The target was a DUF306 domain-containing protein from Pseudomonadota.

Target sequence: MQNLLRADNIFAAICFFACTNICEAKGMSTIWYSELSLGGIHHGDSKKIVSEKLGSPDRQDDLRQNKAPRMIYPGLTVWLGENGGSVVFLRSADAKYCTPSDICPGMSFERAKETYTSMKISTRDGDRLSAYFGSPLSFKLIFEVENDRVVAIGAGYLASFDVRPK

Starting nanobody: QVQLQESGGGLVQPGGSLRLSCAASGRISSSYDMSWFRQAPGKEREFVAVAFRRTGSLFYADSVQGRFTVSRDDAKNTVYLQMNSLKPEDTAVYYCAIHEIDSRGIIEFYWGQGTQVTVSS

The two are predicted to dock like this:
């Protein structure tokens, strides 16, 4: 018999106990693979699935000049892998493309930190900073923050992408 | 416990080629990705390439795109890195890694010990 404190029981207990009008806020301390999504586009989605969900992009870049292929939508950029065209990384700068936990560009950084409780600040330069939730070397969410507001969110498998405007 | 063993490193002249291998053994889930990272002297470890299991998709760092090719042999749980047109800035210890998703959906990460690649005239 699984103890009440196992993760599966915690999920069921949260849903079960949240049948009232009041639900306690729940932070996420460990990155889940399902969280690597923006606006319903997930890491690993095929190019076909992205097109089915969002329609035709404003522009598609094929593999050129040592750059990853991209599908470019207003406020959302989708980086694809070679040899299958699946989503590797996403960047949202628009409030209609949020994480599964409903953190969106435009929201306060404090709200993002309350949701992703083990977030770490990676750089800080005046009123700008970037932070990540997840692994520093693999799957993560990346937050670009200005004046305590989330201005962009990255999601996927790469620490090397800079989600901030240059 | 997952164990990763890299091989194939060495000394090569600029413009040359090397092929790295990494064999994975031990307890591995059926849903895992295999990747290469590298660390040059005095620098942070950086991503090089990944071969995703579920999609078969390949992805590369901008600095190696077009010169390096990652591939995998799932029957042998082995990932390869073919490195062509090598430059002195490719000099680094190259690390193999596995990323897998456990039964709860949590991402797990395992490293190999690394293999030295030196590109020098």

The structures and binding effects described here are plausible, but all were computed rather than measured.

## Mutant 1: positions 52 and 107

F52→T + I107→L ranked far worse than the starting nanobody, which remained the baseline. In CDR2, F52 had rested against target H43, V88, F139 and Y157, while I107 in CDR3 had touched target Y33 and F139. The mutant could not be placed reliably on the target. Removing a ring from a largely aromatic cluster was a plausible cost, but the two changes could not be separated.

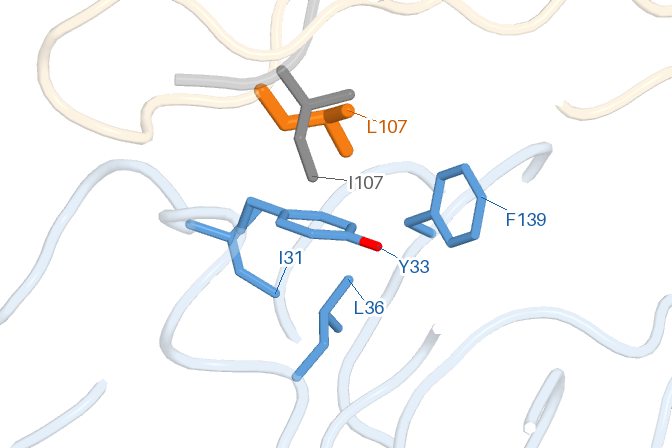
I107→L near target Y33 and F139, with the old side chain gray, the new one orange and target residues blue. Only one of the repeated predictions is pictured each time, with dashes for its possible hydrogen bonds; a bond that most other predictions lack is treated as absent in the text.

## Mutant 2: position 57

Predicted affinity fell sharply with S57→L. This CDR2 serine had hydrogen-bonded to target S86, and the mutant gave no dependable model of the complex. Leucine is bulkier and lacks a hydroxyl, so it probably fitted poorly against this polar stretch of the target.

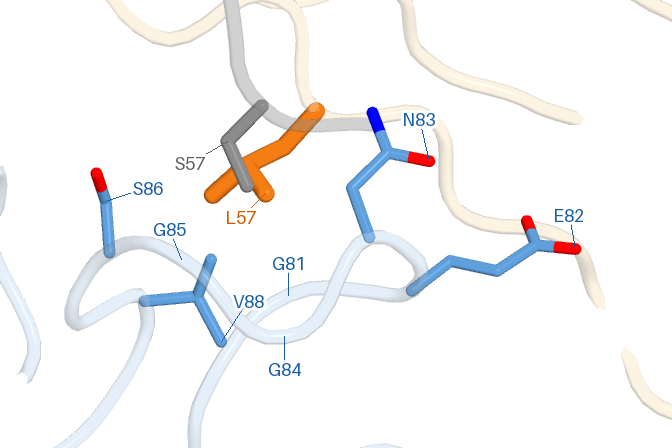
S57→L beside target G81 through S86 and V88.

## Mutant 3: position 104

R104→F ranked far below the baseline. The CDR3 arginine had lain against target W32, whereas the mutant's binding geometry was uncertain. Arginine can lay its flexible chain and positive charge along a tryptophan ring, an arrangement that a rigid phenylalanine may have been unable to copy.

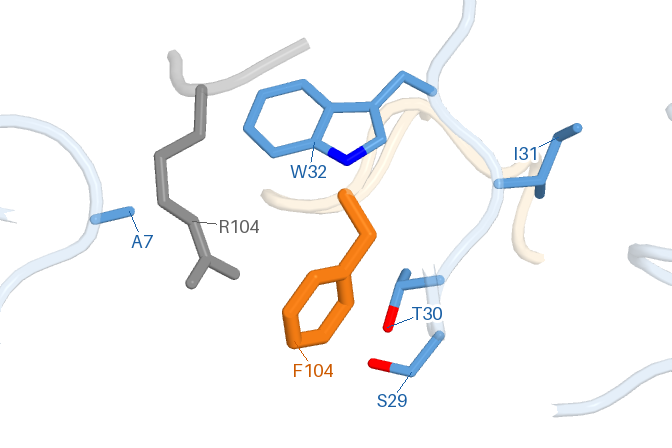
R104→F, overlaid on the earlier design's pose, near target T30, I31 and W32.

## Mutant 4: position 58

L58→I brought a large fall in predicted affinity. L58 in CDR2 had formed a backbone-to-backbone hydrogen bond with target E82 and leaned on target N83. No trustworthy pose emerged for the mutant, so the contacts did not reveal why such a conservative change cost so much.

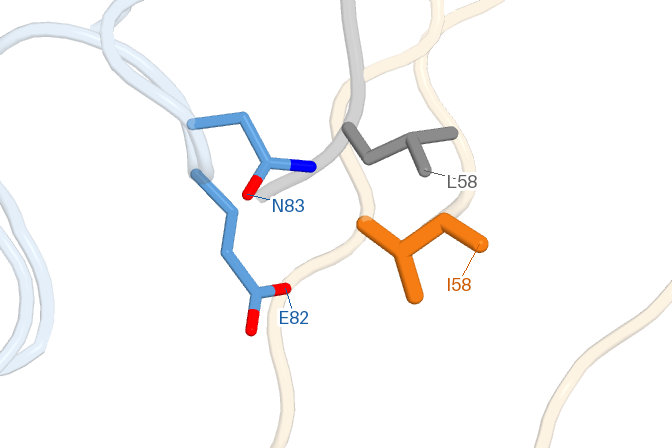
L58→I next to target E82 and N83.

## Mutant 5: position 32

With Y32→N, predicted affinity rose sharply, and the mutant became the baseline. Neither residue at this CDR1 position kept a steady contact with the target, leaving the gain unexplained. An indirect effect on the shape of the binder's loops was one possibility.

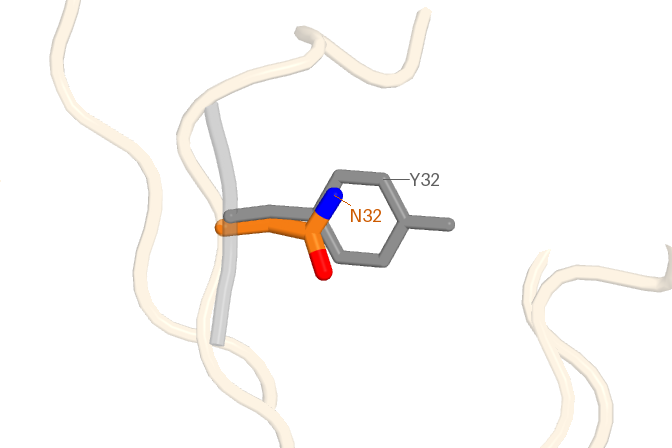
Y32→N, with no target residue near enough to be drawn.

## Mutant 6: position 57

S57→D ranked far worse than the new baseline. Serine had hydrogen-bonded to target S86, including its backbone. Aspartate kept those bonds, added others to the backbone of target N83, G84 and G85, and touched target G81 and G84. Binder R54 also gained contact with target Y33. The extra bonds may not have repaid the cost of stripping water from a charged group in a tight loop.

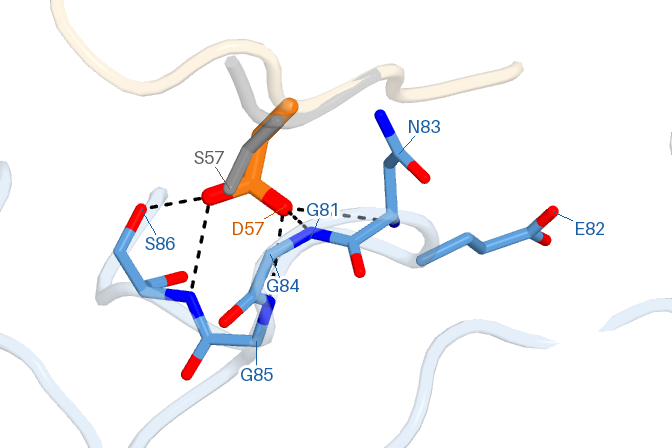
S57→D beside target G81 through S86.

## Mutant 7: position 106

I106→A ranked better and was carried forward with N32. Both isoleucine and alanine at this CDR3 position sat against target W32. A methyl group was apparently enough for that contact, and trimming the rest may have let the loop settle more easily beside the ring.

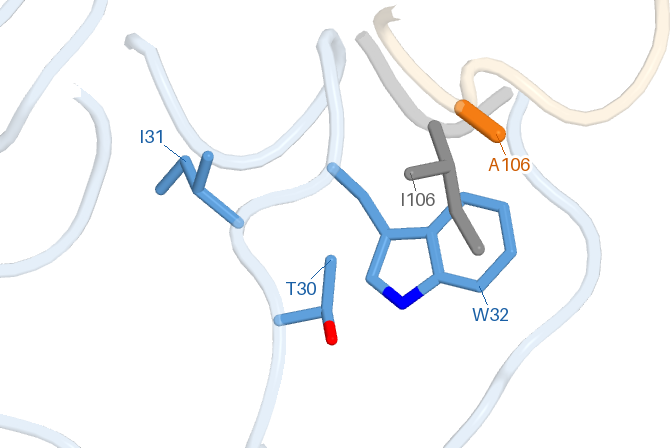
I106→A alongside target T30, I31 and W32.

## Mutant 8: positions 108 and 109

Predicted affinity rose with E108→T + F109→D, and both CDR3 changes joined the baseline. Position 108 had no lasting target contact before or after. F109 had none in the baseline either, but D109 hydrogen-bonded to target S135 and S138, whose hydroxyls are natural partners for a carboxylate. Binder H99 switched its hydrogen bond from target S138 to Y157, and binder F37 reached target A159. Neither change was tested without the other, so the gain belonged to the pair.

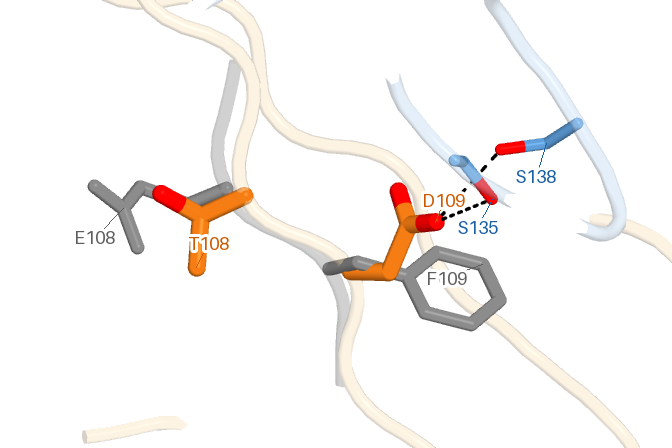
E108→T + F109→D with target S135 and S138.

## Mutant 9: positions 104 and 107

R104→S + I107→N ranked far worse. S104 lost arginine's contact with target W32 and only grazed target R6. N107 kept target F139 and hydrogen-bonded to target S138, but gave up target Y33. Binder H99 and I101 picked up contacts with target S138 and F139, respectively. Small polar residues probably covered the target's adjacent aromatic rings poorly, though each change's share was unknown.

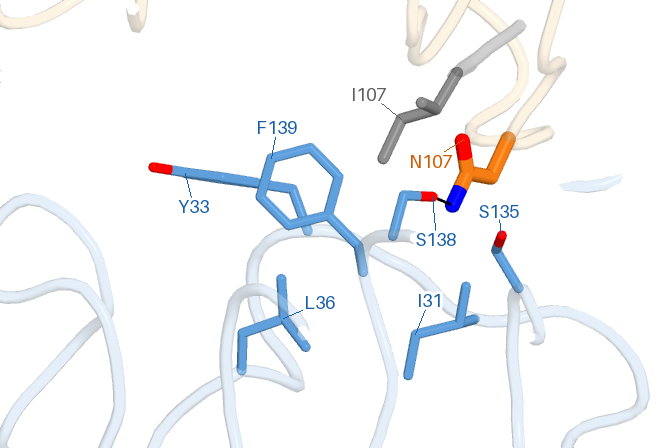
I107→N among target Y33, S135, S138 and F139.

## Mutant 10: position 107

I107→V left predicted affinity about unchanged, and the baseline kept isoleucine. Valine still met target F139 but no longer reached target Y33. Binder Q65 shifted from target N66 to L63, and binder H99 gained contact with target S138. The link to target Y33 thus seemed dispensable here, at least while the side chain stayed hydrophobic.

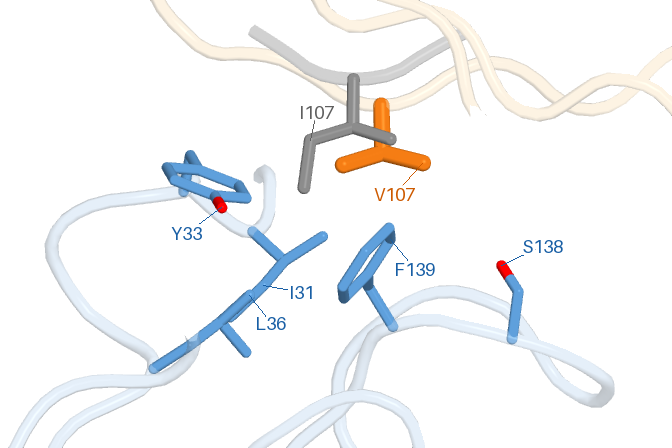
I107→V near target Y33, S138 and F139.

## Mutant 11: position 56

G56→R ranked level with the baseline and was not adopted. Glycine and arginine both hydrogen-bonded to target N83 through the CDR2 backbone. The long side chain found no partner of its own, which probably explained the lack of effect.

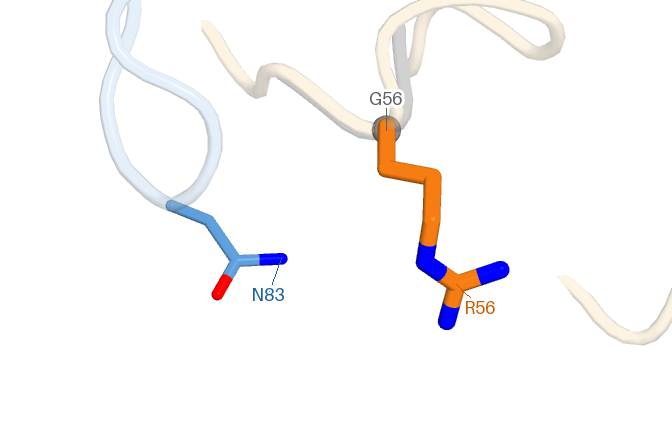
G56→R beside target N83.

## Mutant 12: positions 54 and 57

After R54→Y + S57→Q, predicted affinity fell steeply. In the baseline's CDR2, R54 had hydrogen-bonded to the backbone of target G44, and S57 to the backbones of target N83 and S86. The mutant had no reliable bound arrangement. The result was consistent with position 57 having little tolerance for larger residues, although losing the arginine could also have mattered.

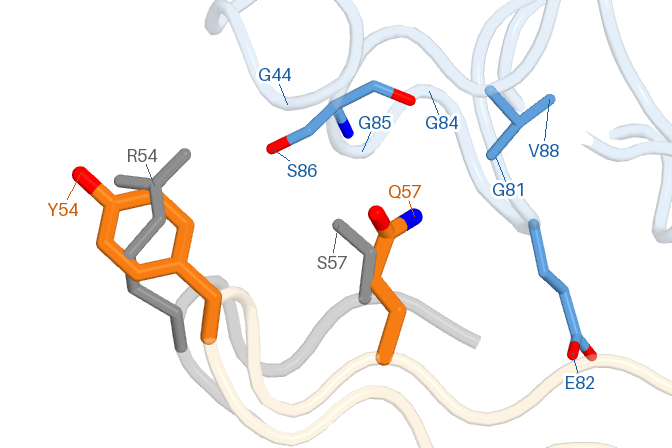
R54→Y + S57→Q near target G44, E82, G85 and S86.

## Mutant 13: positions 52 and 58

The double mutant F52→W + L58→I ranked far worse. Like phenylalanine, W52 touched target H43, V88 and Y157. I58 held the backbone bond to target E82 but lost contact with target N83, and binder S57 lost its backbone bond to that same asparagine. Since L58→I alone had been very costly on an earlier baseline, the tryptophan could not be assigned the blame.

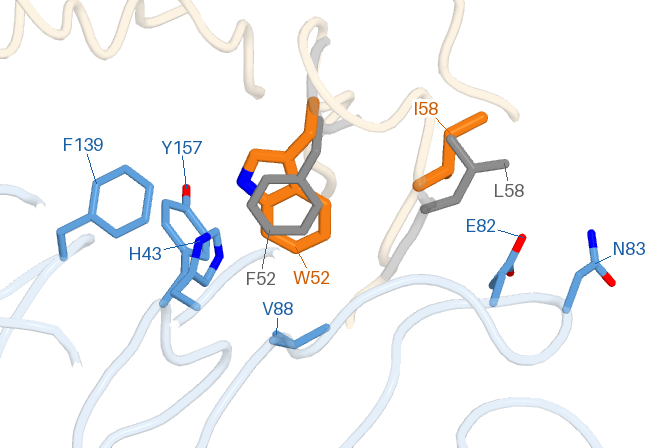
F52→W + L58→I with target H43, E82, N83, V88 and Y157.

## Mutant 14: positions 31 and 58

Predicted affinity held roughly steady with S31→N + L58→T, and neither change was kept. Position 31 in CDR1 had no persistent target contact in either form. T58 preserved the backbone bond to target E82 while losing contact with target N83. Threonine branches next to the backbone just as isoleucine does, so neither branching nor that lost contact seemed sufficient to explain the isoleucine penalty.

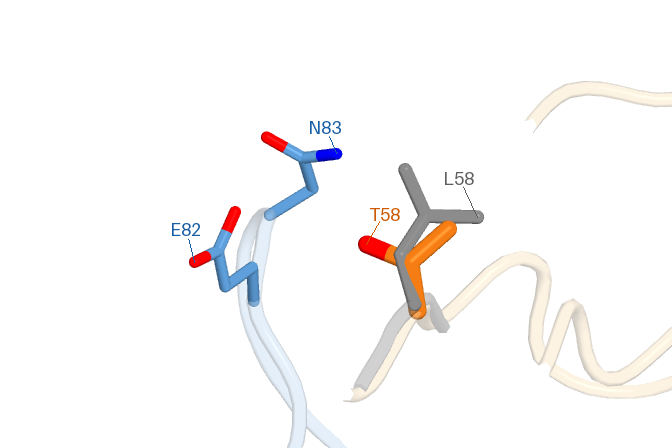
L58→T next to target E82 and N83.

## Mutant 15: position 109

D109→T ranked about the same, so aspartate stayed. Its hydrogen bonds to target S135 and S138 gave way to a glancing contact with the latter. Binder R45 gained target L137, while binder F37 and F59 lost target A159 and F161, respectively. The serine bonds therefore looked optional, and the gain in mutant 8 may have owed more to removing F109 or replacing E108.

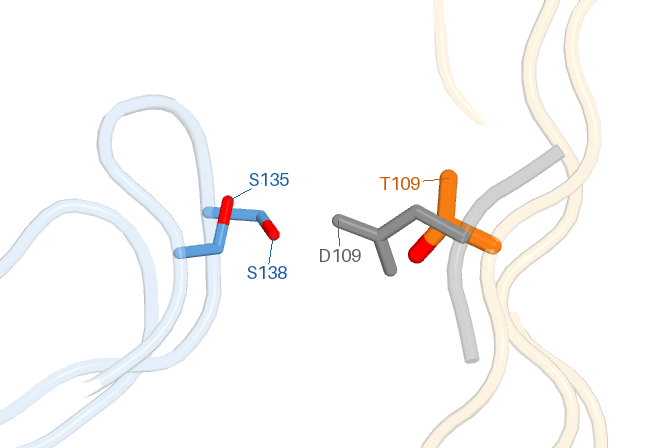
D109→T with target S135 and S138.

## Mutant 16: position 56

G56→E made no appreciable difference to predicted affinity, and glycine was retained. The backbone bond to target N83 persisted, while binder S57 traded its own bond with that residue for one to the backbone of target G85. Tolerance of both charges suggested that a side chain at position 56 faced solvent.

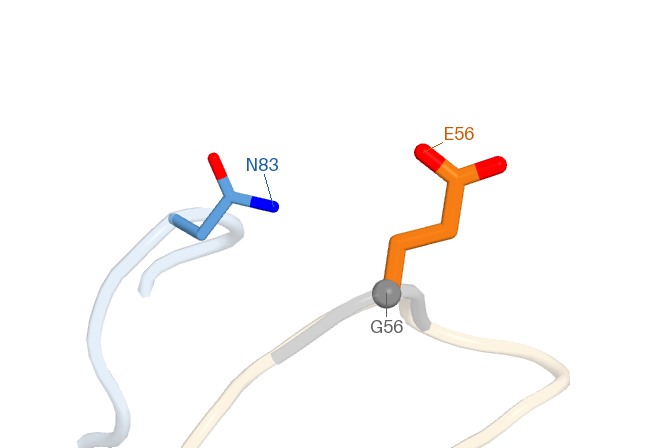
G56→E beside target N83.

## Mutant 17: position 59

F59→T ranked worse and was set aside. The CDR2 phenylalanine had spanned target A68, V88 and F161, whereas threonine only brushed target G81 and V88. It was probably too short and polar to cover this hydrophobic patch.

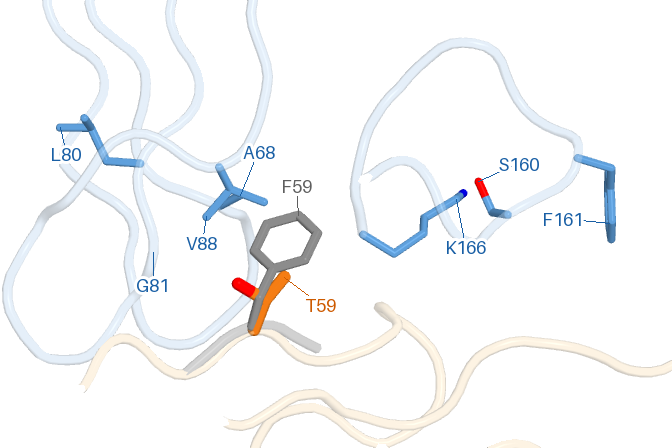
F59→T among target A68, G81, V88 and F161.

## Final design

The best design was mutant 8, carrying Y32→N + I106→A + E108→T + F109→D. It ranked far better than the starting nanobody, and its interface was modelled with confidence.

Final sequence: QVQLQESGGGLVQPGGSLRLSCAASGRISSSNDMSWFRQAPGKEREFVAVAFRRTGSLFYADSVQGRFTVSRDDAKNTVYLQMNSLKPEDTAVYYCAIHEIDSRGAITDYWGQGTQVTVSS

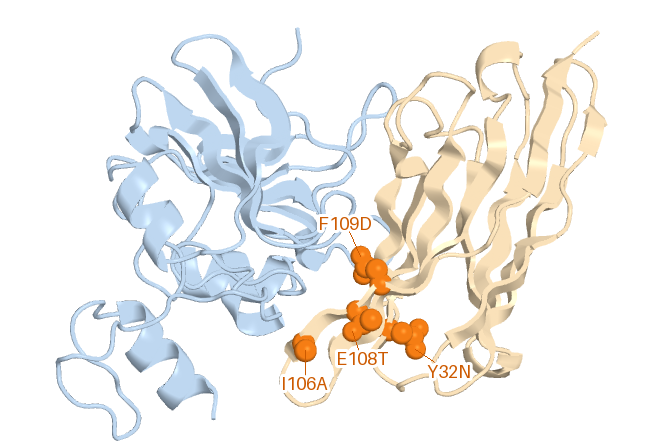
The whole final complex, with the target pale blue, the binder pale orange and side chains that differ from the start as orange spheres.

## What the predictions favored

The favored design covered the target's hydrophobic surfaces with aromatic side chains. Binder F52 and F59 both met target V88, binder F47, F52 and H99 gathered around target Y157, and binder F37 and W111 covered target L137. Of these, only F59 was changed alone, and its ring was preferred to threonine.

Along target E82 to S86, the predictions favored backbone hydrogen bonds from binder positions 56 to 58, with a small, neutral serine at 57. Beside target W32, Y33 and F139, they favored binder R104, a small A106 and a hydrophobic isoleucine or valine at 107. Binder N32 gave a large predicted gain without steady target contact, and T108 paired well with a small polar residue at 109. Position 56 accepted either charge.

The predictions argued against larger or charged residues at binder position 57, isoleucine at 58, threonine at 59 and phenylalanine at 104. Replacements of binder F52 or R54, and the changes R104→S, I107→L and I107→N, were tested only in pairs, all of which ranked far worse. Extra modelled hydrogen bonds did not by themselves ensure higher predicted affinity.